# A helical minibinder against SET

The site on SET nuclear proto-oncogene, from Sarcopterygii, poses a problem of mixed chemistry. Aromatic and aliphatic side chains on its helices and strands lie close to glutamates and arginines, so a binder must cover nonpolar surface while accommodating charges of both signs. Every structure and binding effect described here is computed, not measured.

Target sequence: MSAPAAKASKKELNSNHDGADETSEKEQQEAIEHIDEVQNEIDRLNEQASEEILKVEQKYNKLRQPFFQKRSELIAKIPNFWVTTFVNHPQVSALLGEEDEEALHYLTRVEVIEFEDIKSGYRIDFYFDENPYFENKTLSKEFHLNESGDPSSKSTEIKWKAGKVSVLYELSITCVCVCC

Starting minibinder sequence: GERRSLFEALFFRAQLDLLIYEALVKIAGKNGDDDDRDRFEKRANRINVRYARVYRFFSREISRQ

The two are predicted to dock like this:
Amino acid sequence: MSAPAAKASKKELNSNHDGADETSEKEQQEAIEHIDEVQNEIDRLNEQASEEILKVEQKYNKLRQPFFQKRSELIAKIPNFWVTTFVNHPQVSALLGEEDEEALHYLTRVEVIEFEDIKSGYRIDFYFDENPYFENKTLSKEFHLNESGDPSSKSTEIKWKAGKVSVLYELSITCVCVCC
Amino acid sequence: GERRSLFEALFFRAQLDLLIYEALVKIAGKNGDDDDRDRFEKRANRINVRYARVYRFFSREISRQ
């Protein structure tokens, strides 16, 4: 209630939105516009911080590579390490069929490889010993952004040994990457 | 774009590290080595905390998918 005197030359029935209320709405709208401008600066700084965090992680991932390699070599000496790990994993095991589990007994190494060119993406490599299911020594899933910026991925074509091709289970082993 | 690809690579590397520690926890438990089991569990938790910090900065990039 604060009808201006000029408006009170008339009833303040509409006074709740008299000149003072109109000024308050304008000040509120200006404040909202200024908040948006300030938020844009906060967002810009957050993007810069994110970029620096990723650069630091990328730098130390490169420094960690010889130790990731040594860890993989040691893990390869533990029998059934990966198949036991995946079968006991609630989300991964739900995606595995019996043939997948049997093939995983031959899985010896799992590696994440970052491409030197960030735009090229990264891949996950699965290394297998000689096995009765397929010829490949390595199955990989690569993750990229296409020209439009949409995510995409592609998997190694599995070269199944004779009599081992199952109906459209190409994705079973490589789907582990998605669940992880 | 480029930040999304880096984040996804960090995500999968963190998941790989977690899988390894979870396996080591189970092996230590099977062997009755409670000290190693507890140590590996703490290390796995630190990986989750580090990943959560990175995720906070990239949640907009991920949600635009």

The binder lays its first helix along the site, while its second rests against the target's long helix. Each mutant is made from, and compared with, the incumbent, the best design so far. Replacements are always in the binder.

## The ends of the first helix

The first mutant, Glu2Trp with Gln15Ile, is predicted to be neutral. Near the binder's N-terminus, Glu2 forms a salt bridge with target Lys119; tryptophan instead lies against that lysine and Glu51, perhaps an even trade. Position 15 has no lasting target contact either way. The incumbent stays.

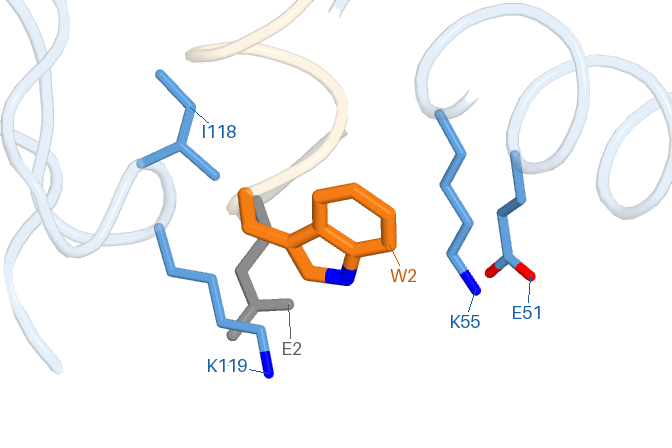
Glu2Trp near target Glu51, Lys55, Ile118 and Lys119, with the old side chain in gray, the new one in orange and target residues in blue. Each close-up shows one of several predicted models, with close polar atoms joined by dashes; the description keeps to bonds found in a majority of the models.

Leu19Gln with Ile27Val is predicted to diminish binding and is dropped. Further along the helix, Leu19 rests on target Thr85 and His89, and Ile27 on Phe81. Both replacements reduce nonpolar surface, a plausible cost, but the mutant cannot be placed reliably on the target, so its contacts are unknown.

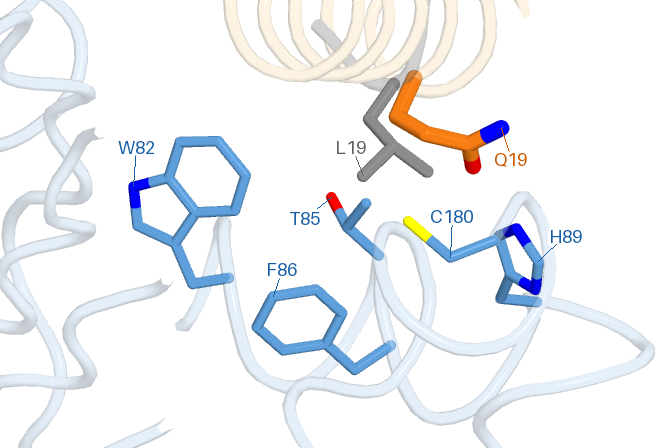
Leu19Gln beside target Trp82, Thr85, Phe86 and His89.

## The long target helix and the central patch

Leu6Arg with Val54Phe outperforms in silico and becomes the incumbent. Leu6 touches target Leu54 and Ile118; arginine keeps the Leu54 contact, reaches Gln58 and forms a salt bridge with Glu51. On the second helix, Val54 only grazes target Ile53, whereas phenylalanine lies across Ile53 and Glu57. Either change could account for the gain, which comes despite binder Arg13 losing its salt bridge to Glu114.

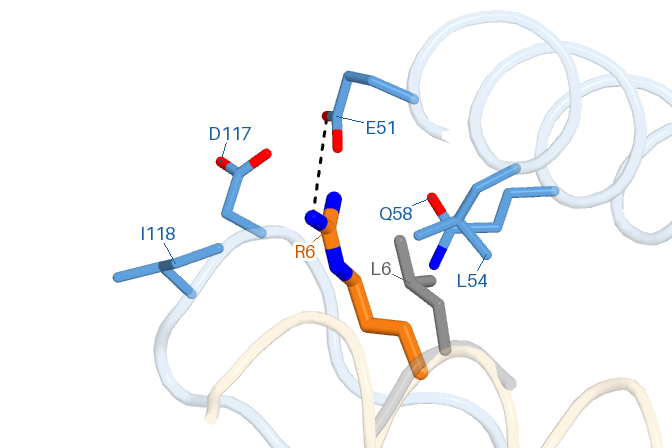
Leu6Arg near target Glu51, Leu54, Gln58 and Ile118.

Arg6Lys with Leu16Glu is predicted to be deleterious, and is set aside. No dependable complex emerges. Lysine keeps the charge that Arg6 offers target Glu51, while glutamate puts a carboxylate where Leu16 meets Trp82 and Val110 in the middle of the site. Burying that charge seems the likelier problem, though the two replacements are not separated.

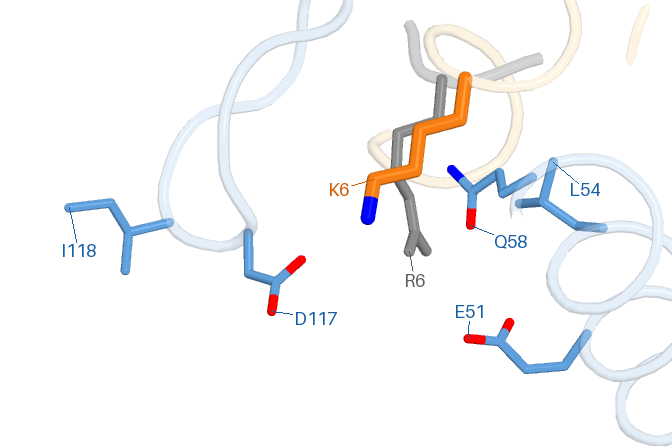
Arg6Lys near target Glu51, Leu54 and Gln58.

On its own, Asp17Val underperforms in silico, so the aspartate stays. Asp17, midway along the first helix, forms a salt bridge with target Arg71. Valine cannot pair with that charge and is also less suited to helices than many residues. The lost pairing is a reasonable explanation, although the mutant's binding position is too uncertain to inspect.

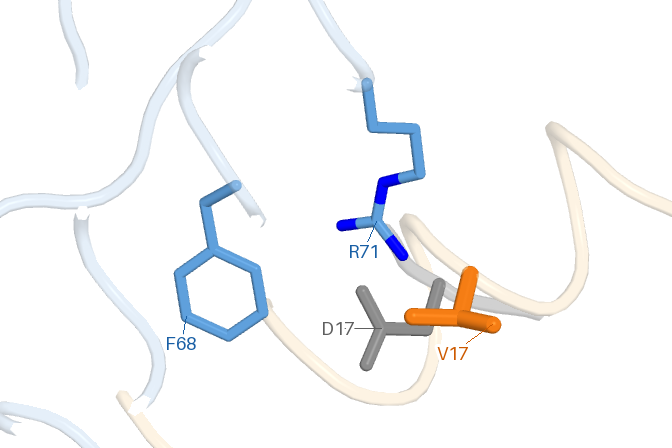
Asp17Val opposite target Phe68 and Arg71.

The prediction for Arg13Lys with Ile20Val is neutral, and neither is kept. Arg13 contacts target Phe68 and Val112 and hydrogen-bonds to the Val112 backbone. Lysine gives up the hydrogen bond and Phe68, lying instead against Asn61, Val112 and Glu114. Valine at 20 still reaches Ile75, Phe81 and Trp82, which suggests that this hydrophobic cluster tolerates a slightly smaller partner.

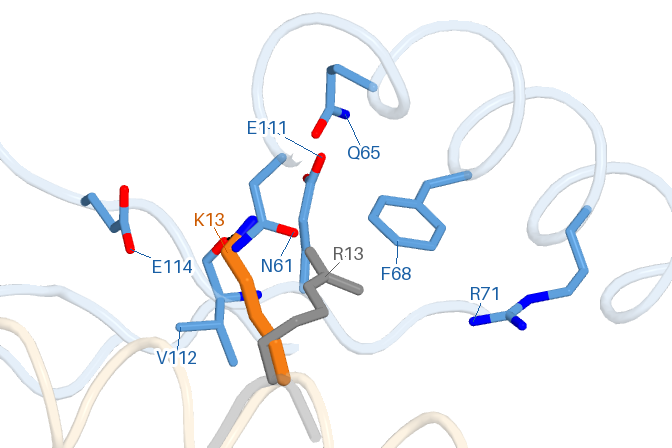
Arg13Lys among target Asn61, Phe68, Arg71, Val112 and Glu114.

Leu16Lys with Phe54Gly is predicted to diminish binding sharply and is discarded. The mutant has no trustworthy placement. Lysine brings a charge to target Trp82 and Val110, while glycine removes the ring covering Ile53 and Glu57 and may loosen the second helix. Both binder helices could therefore lose their grip.

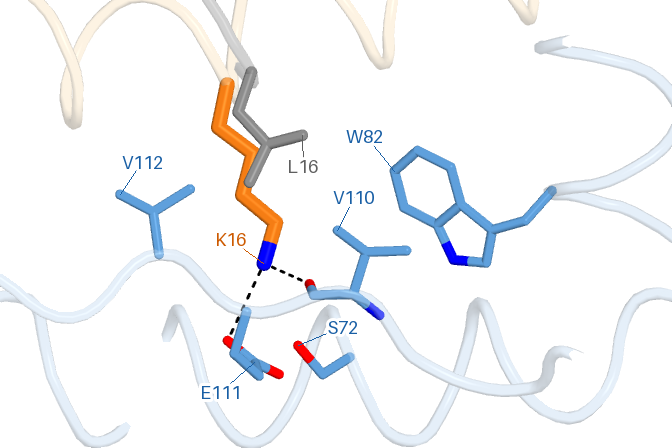
Leu16Lys facing target Trp82, Val110, Glu111 and Val112.

Leu16Thr with Leu19Thr also underperforms by a wide margin in silico, leaving the incumbent in place. Leu16 covers target Trp82 and Val110, and Leu19 here covers Thr85 and Phe86. Threonine is shorter, more polar and less favorable in a helix. Without a reliable modelled complex, poor filling of this patch remains an inference, but one that needs no buried charge.

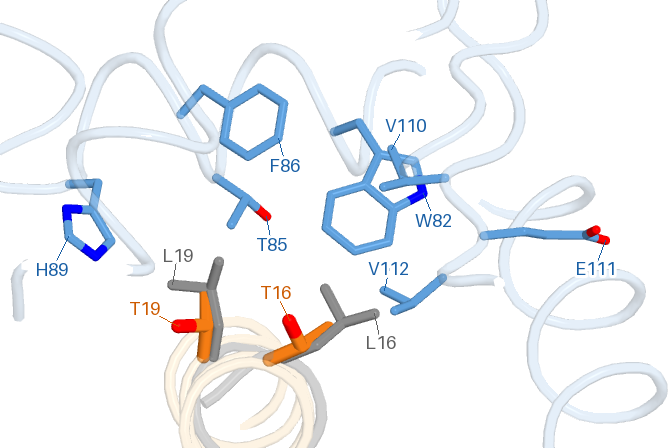
Leu16Thr and Leu19Thr near target Trp82, Thr85, Phe86, His89 and Val110.

## The acidic patch, the strands and the rim

Arg3Lys with Phe12Ala is predicted to boost binding, and both are carried forward. Arg3 forms salt bridges with target Glu47 and Glu51. Lysine retains the Glu47 bridge and adds hydrogen bonds to that residue's backbone and to Ser50. Phe12 contacts target Val112, Ile124 and Cys180, while alanine sits against Val112 and Tyr122. Binder Leu16 now also reaches Glu111 and Val112, and Arg4 reaches Leu145, so removing the ring may let the helix settle against the strands.

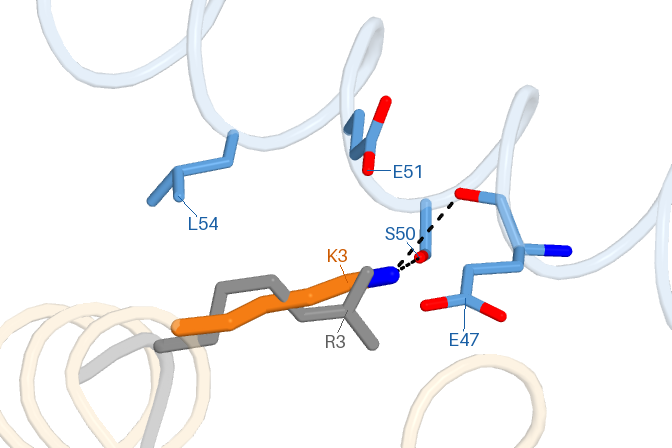
Arg3Lys beside target Glu47, Ser50, Glu51 and Leu54.

Arg4Glu with Leu10Val underperforms in silico and is not retained. Glutamate nearly loses the contact that Arg4 makes with target Leu145, and adds negative charge against an acidic protein. Valine at 10 still touches Glu57, as leucine does. Binder Lys3 loses its hydrogen bonds and Ala12 its Val112 contact, so a small shift of the helix may contribute.

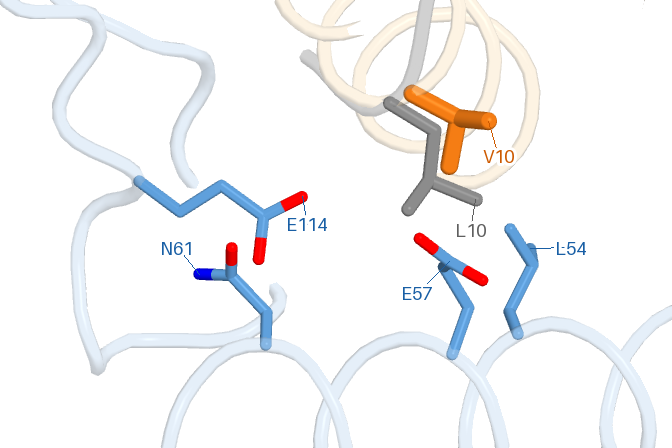
Leu10Val near target Leu54, Glu57, Asn61 and Glu114.

The combination of Asp17Asn and Lys26Arg is predicted to be deleterious, so the incumbent stands. Asparagine reduces the salt bridge with target Arg71 to a hydrogen bond. At the rim, Lys26 only brushes Asn88, whereas arginine rests against Thr84 and Asn88. Despite that added contact the design declines, consistent with the valine result in suggesting that position 17 needs its charge.

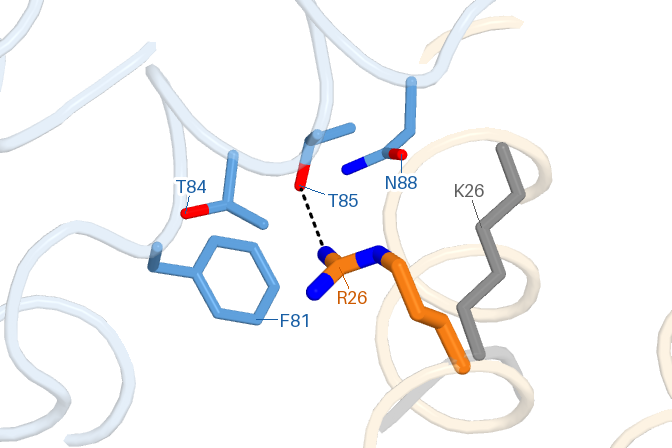
Lys26Arg near target Phe81, Thr84, Thr85 and Asn88.

Lys3His with Ala12Tyr is predicted to diminish binding and is dropped. Histidine, shorter and mostly uncharged, touches target Glu51 and Leu54 but loses the polar links to Glu47 and Ser50. Tyrosine contacts Tyr122 and Ile124, yet both it and binder Leu16 lose touch with Val112. This fits a preference for a cation at 3, a small residue at 12, or both.

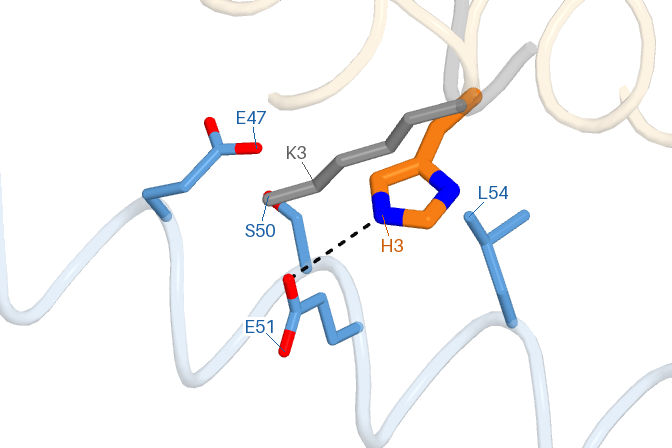
Lys3His beside target Glu47, Ser50, Glu51 and Leu54.

## The contact face of the first helix

Arg13Gln, made alone, is predicted to be beneficial and becomes the incumbent. Arg13 hydrogen-bonds to the target's Val112 backbone, but its positive charge lies close to Arg71. Glutamine forfeits the hydrogen bond and keeps the contacts with Phe68 and Val112, while binder Leu10 gains Gln58 and Asn61. Relief of repulsion is a likely explanation, and would fit the lack of gain in the mutant with lysine, which is still cationic.

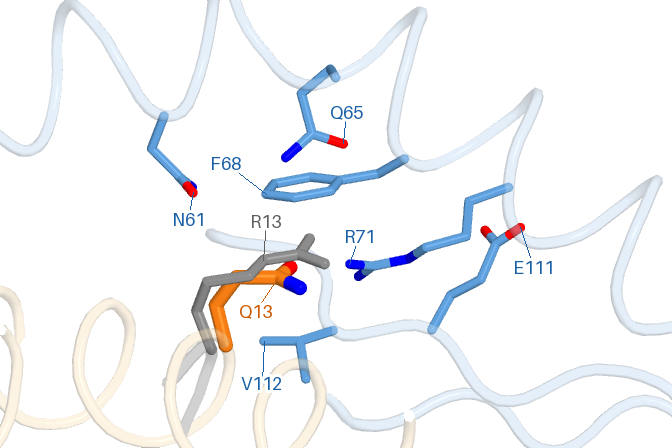
Arg13Gln among target Asn61, Phe68, Arg71 and Val112.

Arg6Met with Ala23Gln comes out neutral in silico and is not adopted. Methionine keeps target Leu54 and Gln58 and adds Ile118, but loses the Glu51 salt bridge and a hydrogen bond to Gln58. Gln23 retains alanine's contacts with Phe81 and Thr85 while hydrogen-bonding to Thr84 and Thr85. Gains and losses may cancel, so the salt bridge from position 6 appears dispensable in this combination.

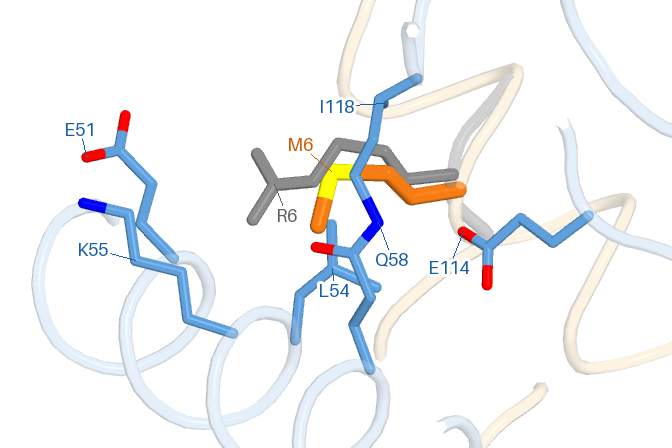
Arg6Met near target Glu51, Leu54, Gln58 and Ile118.

Ser5Met with Leu19Met is predicted to boost binding and takes over as incumbent. Ser5 touches only target Ser120, hydrogen-bonding to its backbone. Methionine extends into a pocket lined by Ser120, Gly121, Tyr122, Phe143, His144, Leu145 and Pro151. Position 19 meanwhile exchanges Trp82, Thr85 and Phe86 for His89. Filling the largely nonpolar pocket is the more persuasive explanation, though neither replacement is tested alone.

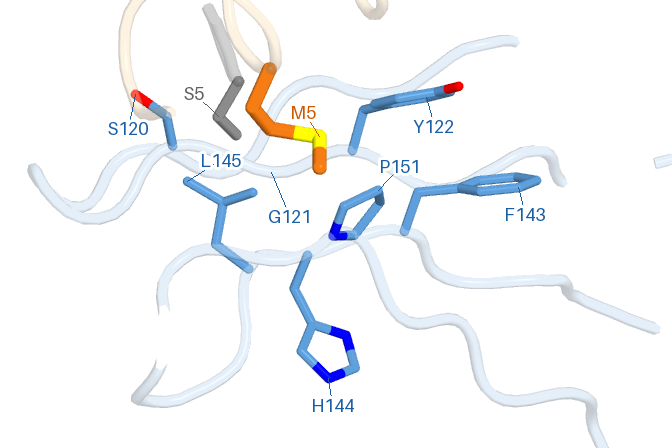
Ser5Met among target Ser120, Tyr122, Phe143, His144, Leu145 and Pro151.

## The resulting interface

This last mutant is the best overall. It carries Arg3Lys, Ser5Met, Leu6Arg, Phe12Ala, Arg13Gln, Leu19Met and Val54Phe, far outperforms the starting design in silico, and has a confidently predicted interface.

Final sequence: GEKRMRFEALFAQAQLDLMIYEALVKIAGKNGDDDDRDRFEKRANRINVRYARFYRFFSREISRQ

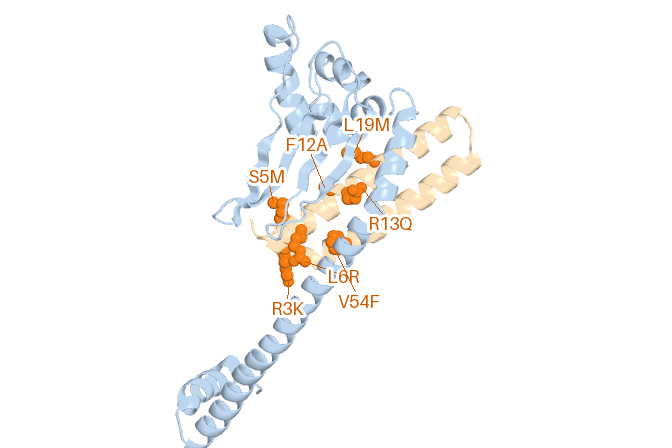
The whole final complex, with the target in pale blue, the binder in pale orange and side chains that differ from the start as orange spheres.

The predictions favor a hydrophobic center: leucine at binder position 16 against target Trp82 and Val110, a nonpolar side chain at 19, and isoleucine or valine at 20 against Ile75 and Phe81. Methionine at 5 suits the pocket by Phe143, and alanine at 12 suits the strand surface. On the second helix, Phe54, Phe57 and Phe58 cover the region around target Ile53.

Around this core, they favor matched charges: lysine at 3 for target Glu47, aspartate at 17 for Arg71, and neutral glutamine at 13 near that same arginine. Position 6 accepts a long side chain, arginine or methionine, over target Leu54.

They argue against polar or charged residues at 16 and 19, bulky rings at 12, a cation at 13 and loss of the negative charge at 17. Only the preferences at 13 and 17 rest on single replacements; the others are inferred from paired changes and modelled contacts.